# Editing a minibinder against an alpha-D-phosphohexomutase domain protein

Our target is a bacterial alpha-D-phosphohexomutase C-terminal domain-containing protein.

Target sequence: MFAEIPKTASTPEIRINSSDERKFAIVSAARDYFASQGYETVDVDGVRLIFPDGWGLVRASNTQPMLSMRFEAESEERLNEIRKLMEDKINELNK

Starting binder sequence: DIEDDIEDFIDRAVTQLFYIRRFYRRFRGRGGSREDLDIYRRRARRLLRSIRRFRDEYGGYSEEISYKIRKLIDYAERILREFDA

Structure prediction before any mutation:
């Protein structure tokens, strides 16, 4: 069913504590922010930022007071750049 | 558990659509042949059919799942419109 995915730099699931009361609003605010900045986004579940060479995803856990993030890119350098972009904003919103 | 399997399918499908579109765009940008581009178009159509079968089997599990699958179908259809442009 699914085609073979090319070799990439990636992270495992990154979990960040949040609260049941705020977690979905944080993801929604991140989605709105990145869209307003002109990033290409896909919002099937949470928000995924799309780059020519990678992507980053953040979503709220349905069952736990936490956010889940995952990143993938063609190189470790790009992986770290996409991570920093999204993590910095999520950490700001999650304060 | 079945909710996890549904979520895994949705995540895998979004990821596959991302790579299909990326490879298509790269081949098109390099002057790729119509035959090469048709490969990616066919892959996207095959995946969309799989997503629709998944919707038919699991789309009624919850309103949240139904919504996510609709967004997934919208994304696949958007990609195919790009390929047909």
């Amino acid at each position: 069913m699914f085609a073979e995915i090319p070799k990439t730099a990636s992270t495992p699931e990154i979990r960040i504590n949040s609260s049941d009361e705020r977690k979905f609003a944080i993801v929604s605010a991140a989605r709105d922010y990145f869209a307003s900045q002109g990033y290409e986004t896909v919002d099937v579940d949470g928000v995924r930022l799309i780059f020519p060479d990678g992507w980053g995803l953040v979503r709220a856990s349905n069952t736990q007071p936490m956010l889940s993030m995952r990143f993938e890119a063609e190189s470790e350098e790009r992986l770290n750049e996409i991570r920093k972009l999204m993590e910095d904003k999520i950490n700001e919103l999650n304060k | 558990d079945i909710e996890d399997d549904i979520e895994d399918f949705i995540d895998r499908a979004v990821t596959q659509l991302f790579y299909i579109r990326r490879f298509y765009r790269r081949f098109r940008g390099r002057g790729g042949s119509r035959e090469d581009l048709d490969i990616y178009r066919r892959r996207a159509r095959r995946l969309l059919r799989s997503i629709r079968r998944f919707r038919d089997e699991y789309g009624g599990y919850s309103e949240e799942i139904s919504y996510k699958i609709r967004k997934l179908i919208d994304y696949a259809e958007r990609i195919l419109r790009e390929f047909d442009a």

Every structure and every effect on binding here is a computer prediction rather than a measurement.

## 1. Position 12

We begin in the binder's first helix with R to L at position 12, which is predicted to destabilize the complex. The arginine lies against target F2, whereas leucine finds no lasting partner, and the neighboring binder D11 loses its salt bridge to target R70. Leucine might seem a natural match for an aromatic ring, but it may lack the reach. The starting design remains our parent sequence, the one we go on editing.

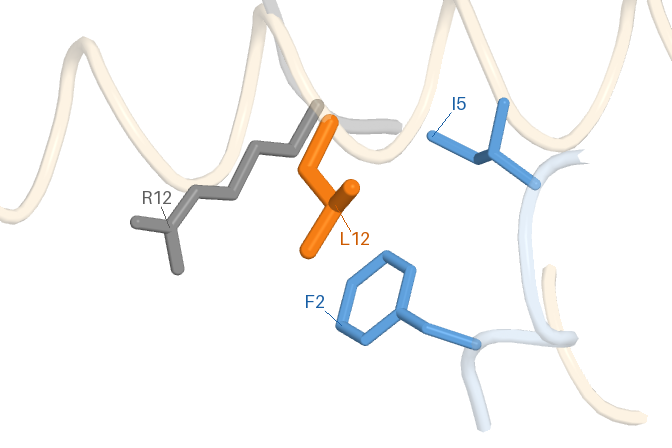
R to L at position 12 near target F2 and I5, with the old side chain gray, the new one orange and target residues blue. Only one of the repeated predictions is pictured each time, with dashes for its possible hydrogen bonds; the description keeps to bonds found in a majority of the models.

## 2. Positions 16, 19 and 72

Next come Q to P at position 16, Y to F at position 19 and L to Y at position 72. Together they are predicted to destabilize the complex severely. In the parent sequence, binder Q16 touches target F2 and hydrogen-bonds to the backbone of target A3, binder Y19 hydrogen-bonds to target E72, and binder L72 meets target V44. The edited binder cannot be placed reliably. Proline can disrupt a helix and phenylalanine lacks tyrosine's hydroxyl, but we cannot single out a cause.

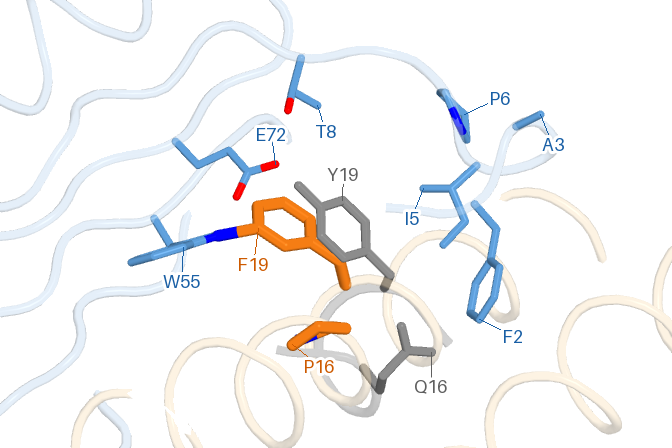
Q to P at position 16 and Y to F at position 19, near target F2, A3, I5, P6 and E72.

## 3. Position 19

Y to V at position 19, on its own, is predicted to destabilize the complex greatly. The tyrosine, in the first helix, rests against target I5 and P6 while bonding to target E72. With valine, no dependable binding arrangement emerges, suggesting that the ring, the hydroxyl or both are important.

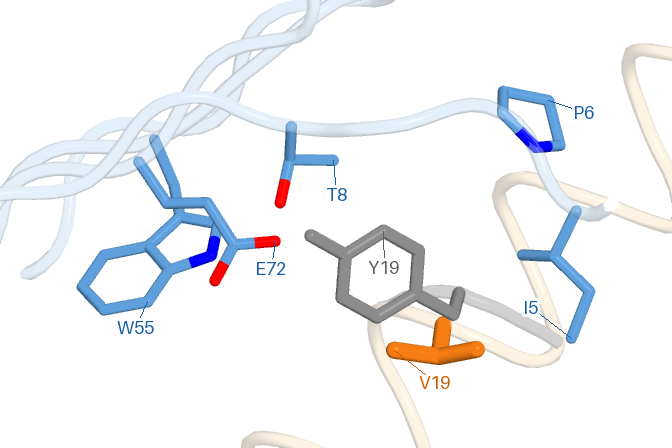
Y to V at position 19, with target I5, P6, T8, W55 and E72.

## 4. Positions 26, 71 and 72

This step combines R to S at position 26, K to T at position 71 and L to I at position 72, and the prediction is a large destabilization. Originally, binder R26 forms a salt bridge with target E74, while in the third helix K71 pairs with target D43 and L72 covers target V44. The new model is too uncertain for us to read its contacts. Removing positive charges opposite acidic residues is one plausible cost.

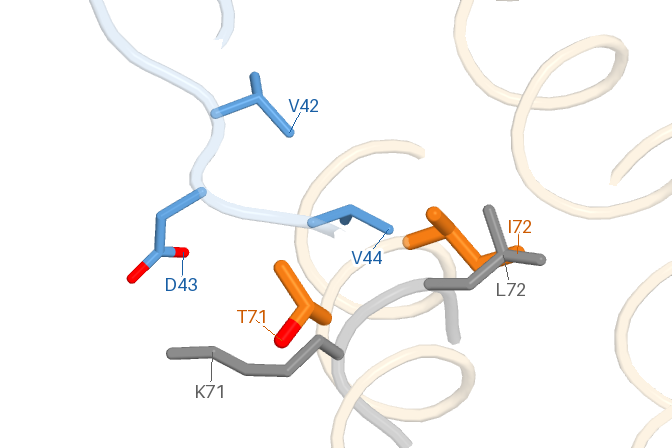
K to T at position 71 and L to I at position 72, beside target V42, D43 and V44.

## 5. Position 68

In the third helix, K to M at position 68 is predicted to stabilize the complex. Lysine lies along target D45 and forms a salt bridge with it. Methionine gives up that charge pairing but fits against target V44 as well as D45, and binder K71 gains a hydrogen bond to the backbone of target D43. A flexible, nonpolar chain may suit this loop better than a charge does. This design becomes the parent sequence.

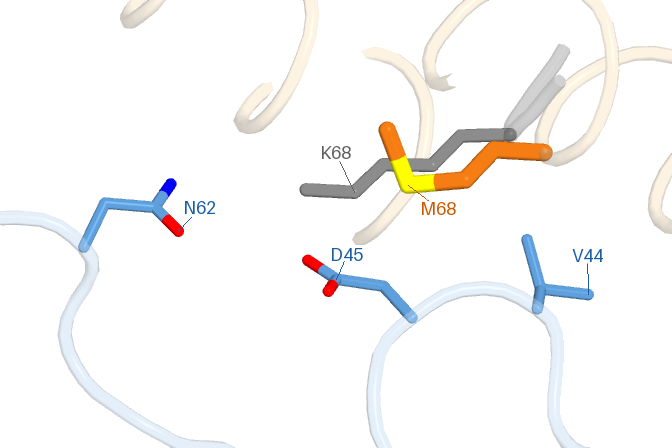
K to M at position 68, with target V44, D45 and N62.

## 6. Position 64

One helical turn away, E to L at position 64 is predicted to destabilize the complex. The glutamate has no persistent target contact, and leucine only grazes target N62. Meanwhile, binder K71 loses its packing and backbone hydrogen bond with target D43, so the cost may be indirect.

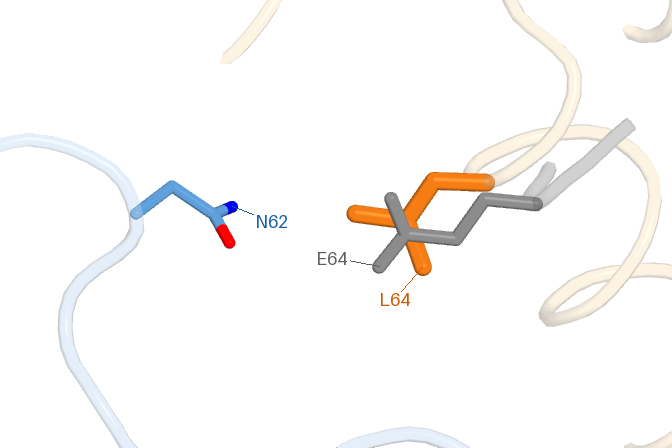
E to L at position 64, near target N62.

## 7. Position 69

With I to T at position 69, also in the third helix, the complex is predicted to be destabilized. Neither side chain stays in touch with the target, yet binder K71 again loses its packing and backbone hydrogen bond with target D43. Perhaps the smaller, more polar threonine alters how the helix sits.

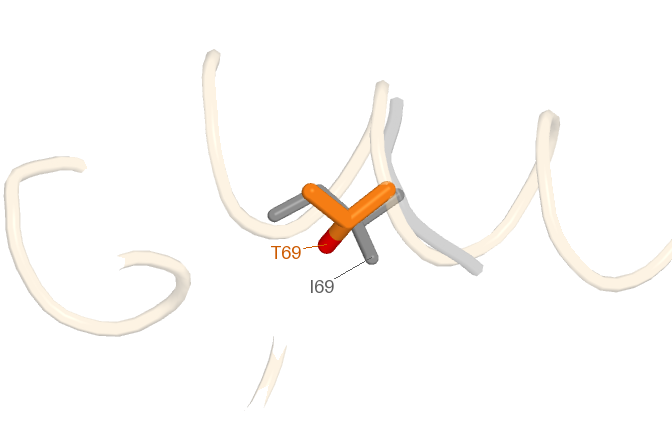
I to T at position 69, with no target residue near enough to show.

## 8. Positions 39 and 64

Now we have I to V at position 39, in the second helix, together with E to L at position 64. The pair is predicted to destabilize the complex. Position 39 has no regular target partner before or after, while the leucine brushes target N62. The hydrogen bond from binder K71 to the backbone of target D43 disappears, as it does with the leucine alone.

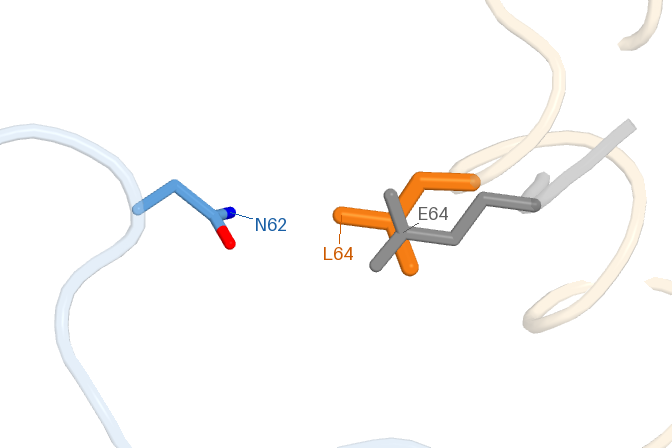
E to L at position 64, one edit of the pair, beside target N62.

## 9. Positions 18, 22 and 63

Here the edits are F to I at position 18, R to I at position 22 and E to A at position 63. They are predicted to stabilize the complex, and all three enter the parent sequence. In the first helix, F18 sits against target I50, G54 and W55, whereas I18 sits against target R48 and I50. Position 22 trades a salt bridge with target E74 for light contact around target P52, and position 63 stays out of the interface.

Notice that other residues respond. Binder Y19 leaves target I5 and P6 and gains a hydrogen bond to target W55. Binder R25 picks up a salt bridge with target E40, while binder E7 loses one with target R59. The smaller side chains may let the helix settle differently on the target's strands, but no single edit can claim the gain.

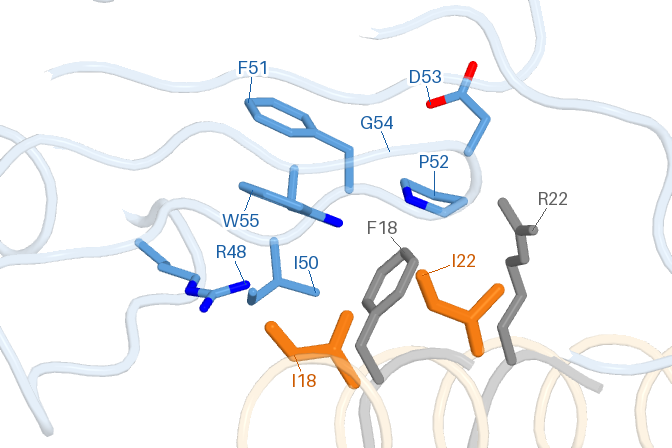
F to I at position 18 and R to I at position 22, with target R48 and the stretch from I50 to W55.

## 10. Position 26

Farther along the first helix, R to S at position 26 is predicted to destabilize the complex. Arginine hydrogen-bonds to the backbone of target P52 and forms a salt bridge with target E74. Serine, short and uncharged, keeps neither. Binder Q16 gains contact with target F2, but that apparently does not compensate.

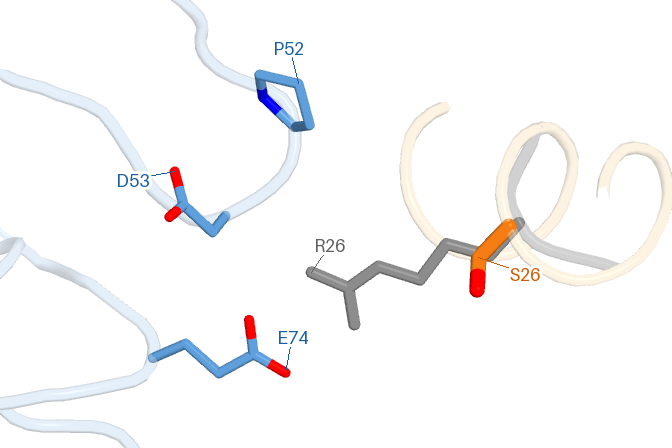
R to S at position 26, with target P52, D53 and E74.

## 11. Positions 25 and 26

For R to Y at position 25 with R to Q at position 26, the model predicts strong destabilization. The tyrosine gives up the salt bridge to target E40 and finds no steady replacement. Glutamine hydrogen-bonds to target E74, but lacks arginine's charge and its bond to the backbone of target P52. These acidic sites seem to favor positive partners, though we cannot divide the loss between the edits.

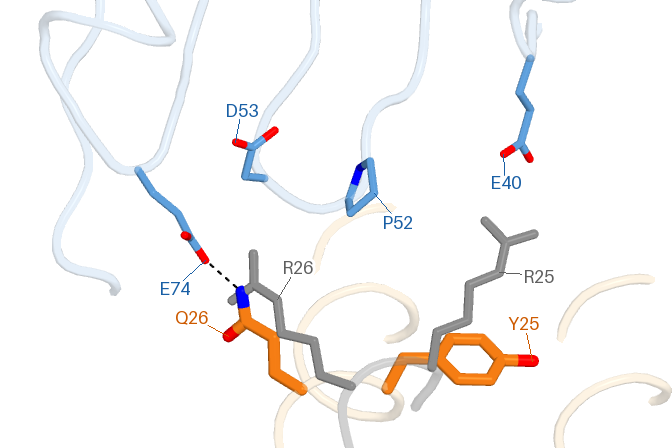
R to Y at position 25 and R to Q at position 26, near target E40, P52, D53 and E74.

## 12. Position 39

Taken alone, I to V at position 39 is predicted to leave the complex about as stable as before. Neither residue engages the target consistently, and trimming this side chain appears to be tolerated. That points to position 64 as the likelier source of the loss in step 8. The parent sequence keeps its isoleucine.

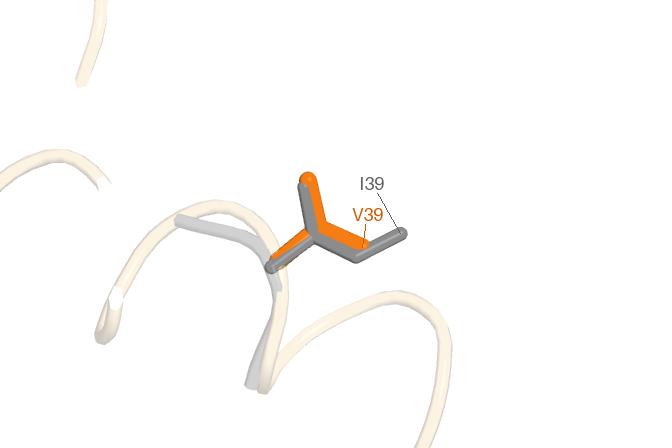
I to V at position 39, with no target residue close enough to appear.

## 13. Positions 21 and 73

R to Q at position 21 and I to V at position 73 are together predicted to stabilize the complex, and we carry both forward. In the first helix, position 21 exchanges its salt bridge to target E40 for a hydrogen bond. Position 73, in the third, has no sustained target contact either way. Elsewhere, binder Q16 settles against target F2 and binder I18 against target W55. Since binder R25 already pairs with target E40, a second arginine may be unnecessary, but an indirect effect of the valine is also possible.

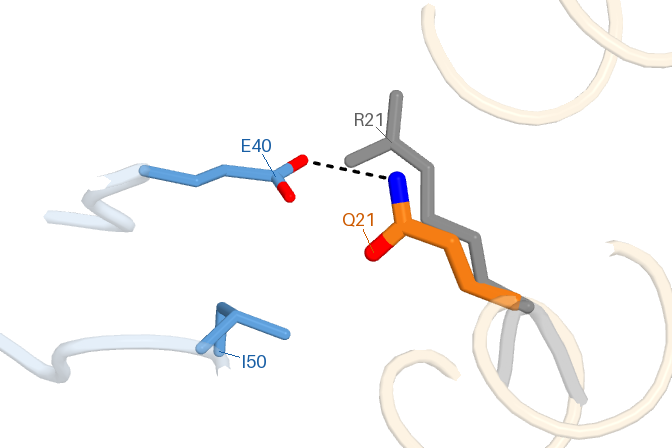
R to Q at position 21, with target E40 and I50.

## 14. Positions 23 and 75

We turn to F to K at position 23 and Y to K at position 75, a pair predicted to destabilize the complex. Binder F23 lies across target E4, I5 and P6, whereas lysine merely skims target E74. Position 75 keeps its contact with target V42. Binder Y19 also loses its hold on target W55 and E72, so the ring at position 23 may help seat the first helix, although that edit is not tested alone.

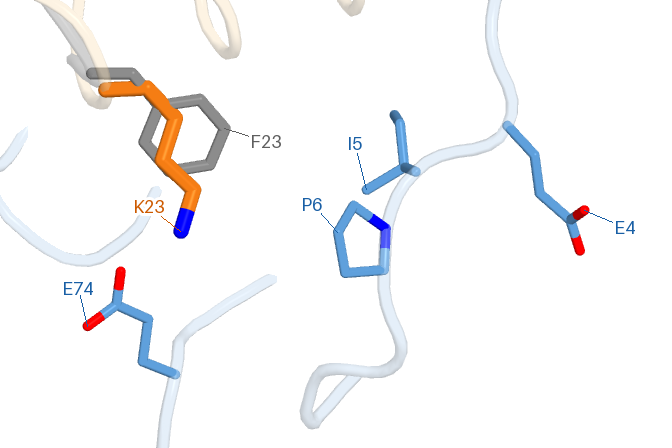
F to K at position 23, with target E4, I5, P6 and E74.

## 15. Positions 10, 27 and 68

This step brings I to W at position 10, F to K at position 27 and M to Y at position 68. The predicted destabilization is large. Binder I10 hardly reaches target V44, whereas tryptophan presses against target V44 and D45 and hydrogen-bonds to the latter. Tyrosine only glances off the loop where methionine rests, and position 27 remains without a partner.

New polar contacts appear along the third helix, but binder D11 loses its bonds to target R48, and binder Y19 no longer lies against target W55. The gains at the loop may come at the expense of more valuable interactions on the strands.

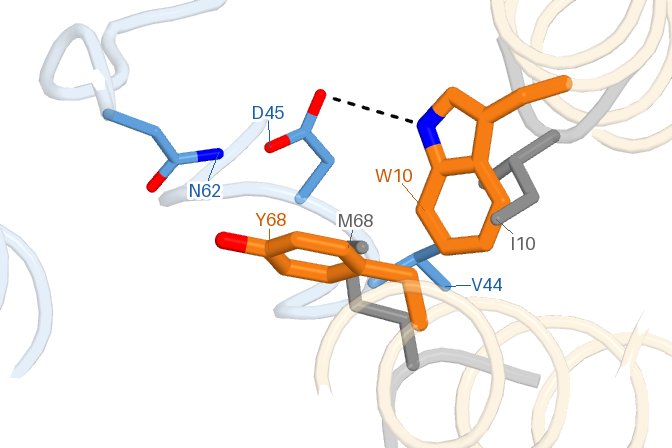
I to W at position 10 and M to Y at position 68, near target V44, D45 and N62.

## 16. Position 26

R to L at position 26 is predicted to destabilize the complex sharply. Leucine's side chain can offer neither the hydrogen bond to the backbone of target P52 nor the salt bridge to target E74. Binder Y19 also loses its packing and hydrogen bond with target W55. Alongside the serine result, this suggests that arginine's reach and charged tip anchor this end of the helix.

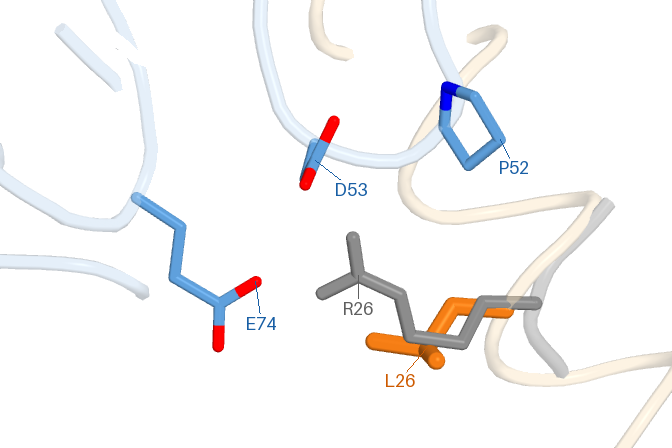
R to L at position 26, with target P52, D53 and E74.

## 17. Positions 11, 22 and 23

D to A at position 11, I to K at position 22 and F to V at position 23, all in the first helix, are predicted to destabilize the complex greatly. Alanine keeps its backbone hydrogen bond to target R48 but forfeits aspartate's salt bridges to target R48 and R70. Valine falls short of target E4, I5 and P6, and binder Y19 lets go of target W55 and E72. Lysine stays against target P52 and adds a salt bridge to target E74, which seems too little to offset those losses.

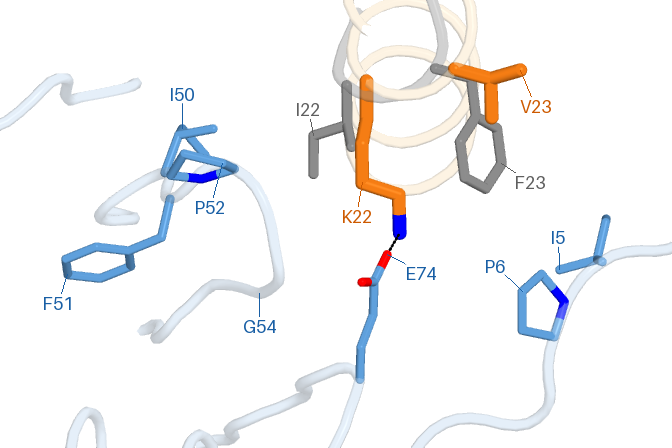
I to K at position 22 and F to V at position 23, near target I5, P6, P52 and E74.

## What this target wants from a binder

The best design is the parent sequence from step 13: DIEDDIEDFIDRAVTQLIYIQIFYRRFRGRGGSREDLDIYRRRARRLLRSIRRFRDEYGGYSAEISYMIRKLVDYAERILREFDA

It carries I18, Q21, I22, A63, M68 and V73, and is predicted to form a far more stable complex than the starting binder, with a confidently modelled interface.

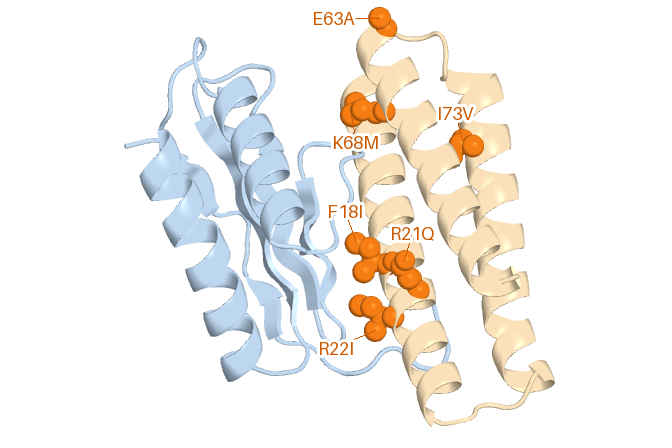
The whole final complex, with the target pale blue, the binder pale orange and side chains that differ from the start as orange spheres.

The predictions favor a first helix that carries most of the interface. The clearest evidence, from single edits, supports tyrosine at position 19, bonding to target W55 and E72, and arginine at position 26, reaching target E74 and the P52 backbone. Arginine also fares better than leucine at position 12.

Combined edits suggest an acidic residue at position 11 for target R48 and R70, an aromatic ring at position 23 for target I5 and P6, and glutamine at 21 with arginine at 25 for target E40. Isoleucines fit at positions 18 and 22, against target I50 and P52 respectively. Binder V14 and T15 also meet target R48, but go untested.

Along the third helix, the predictions favor packing against the target loop from V42 to D45, through binder M68, K71, L72 and Y75, with methionine preferred over lysine at position 68.

They disfavor short or nonpolar replacements for the polar anchors, and combinations that add bulk at the loop while losing contacts on the strands. They also advise care at binder positions 64 and 69, where an edit can lower predicted stability with little or no direct contact with the target.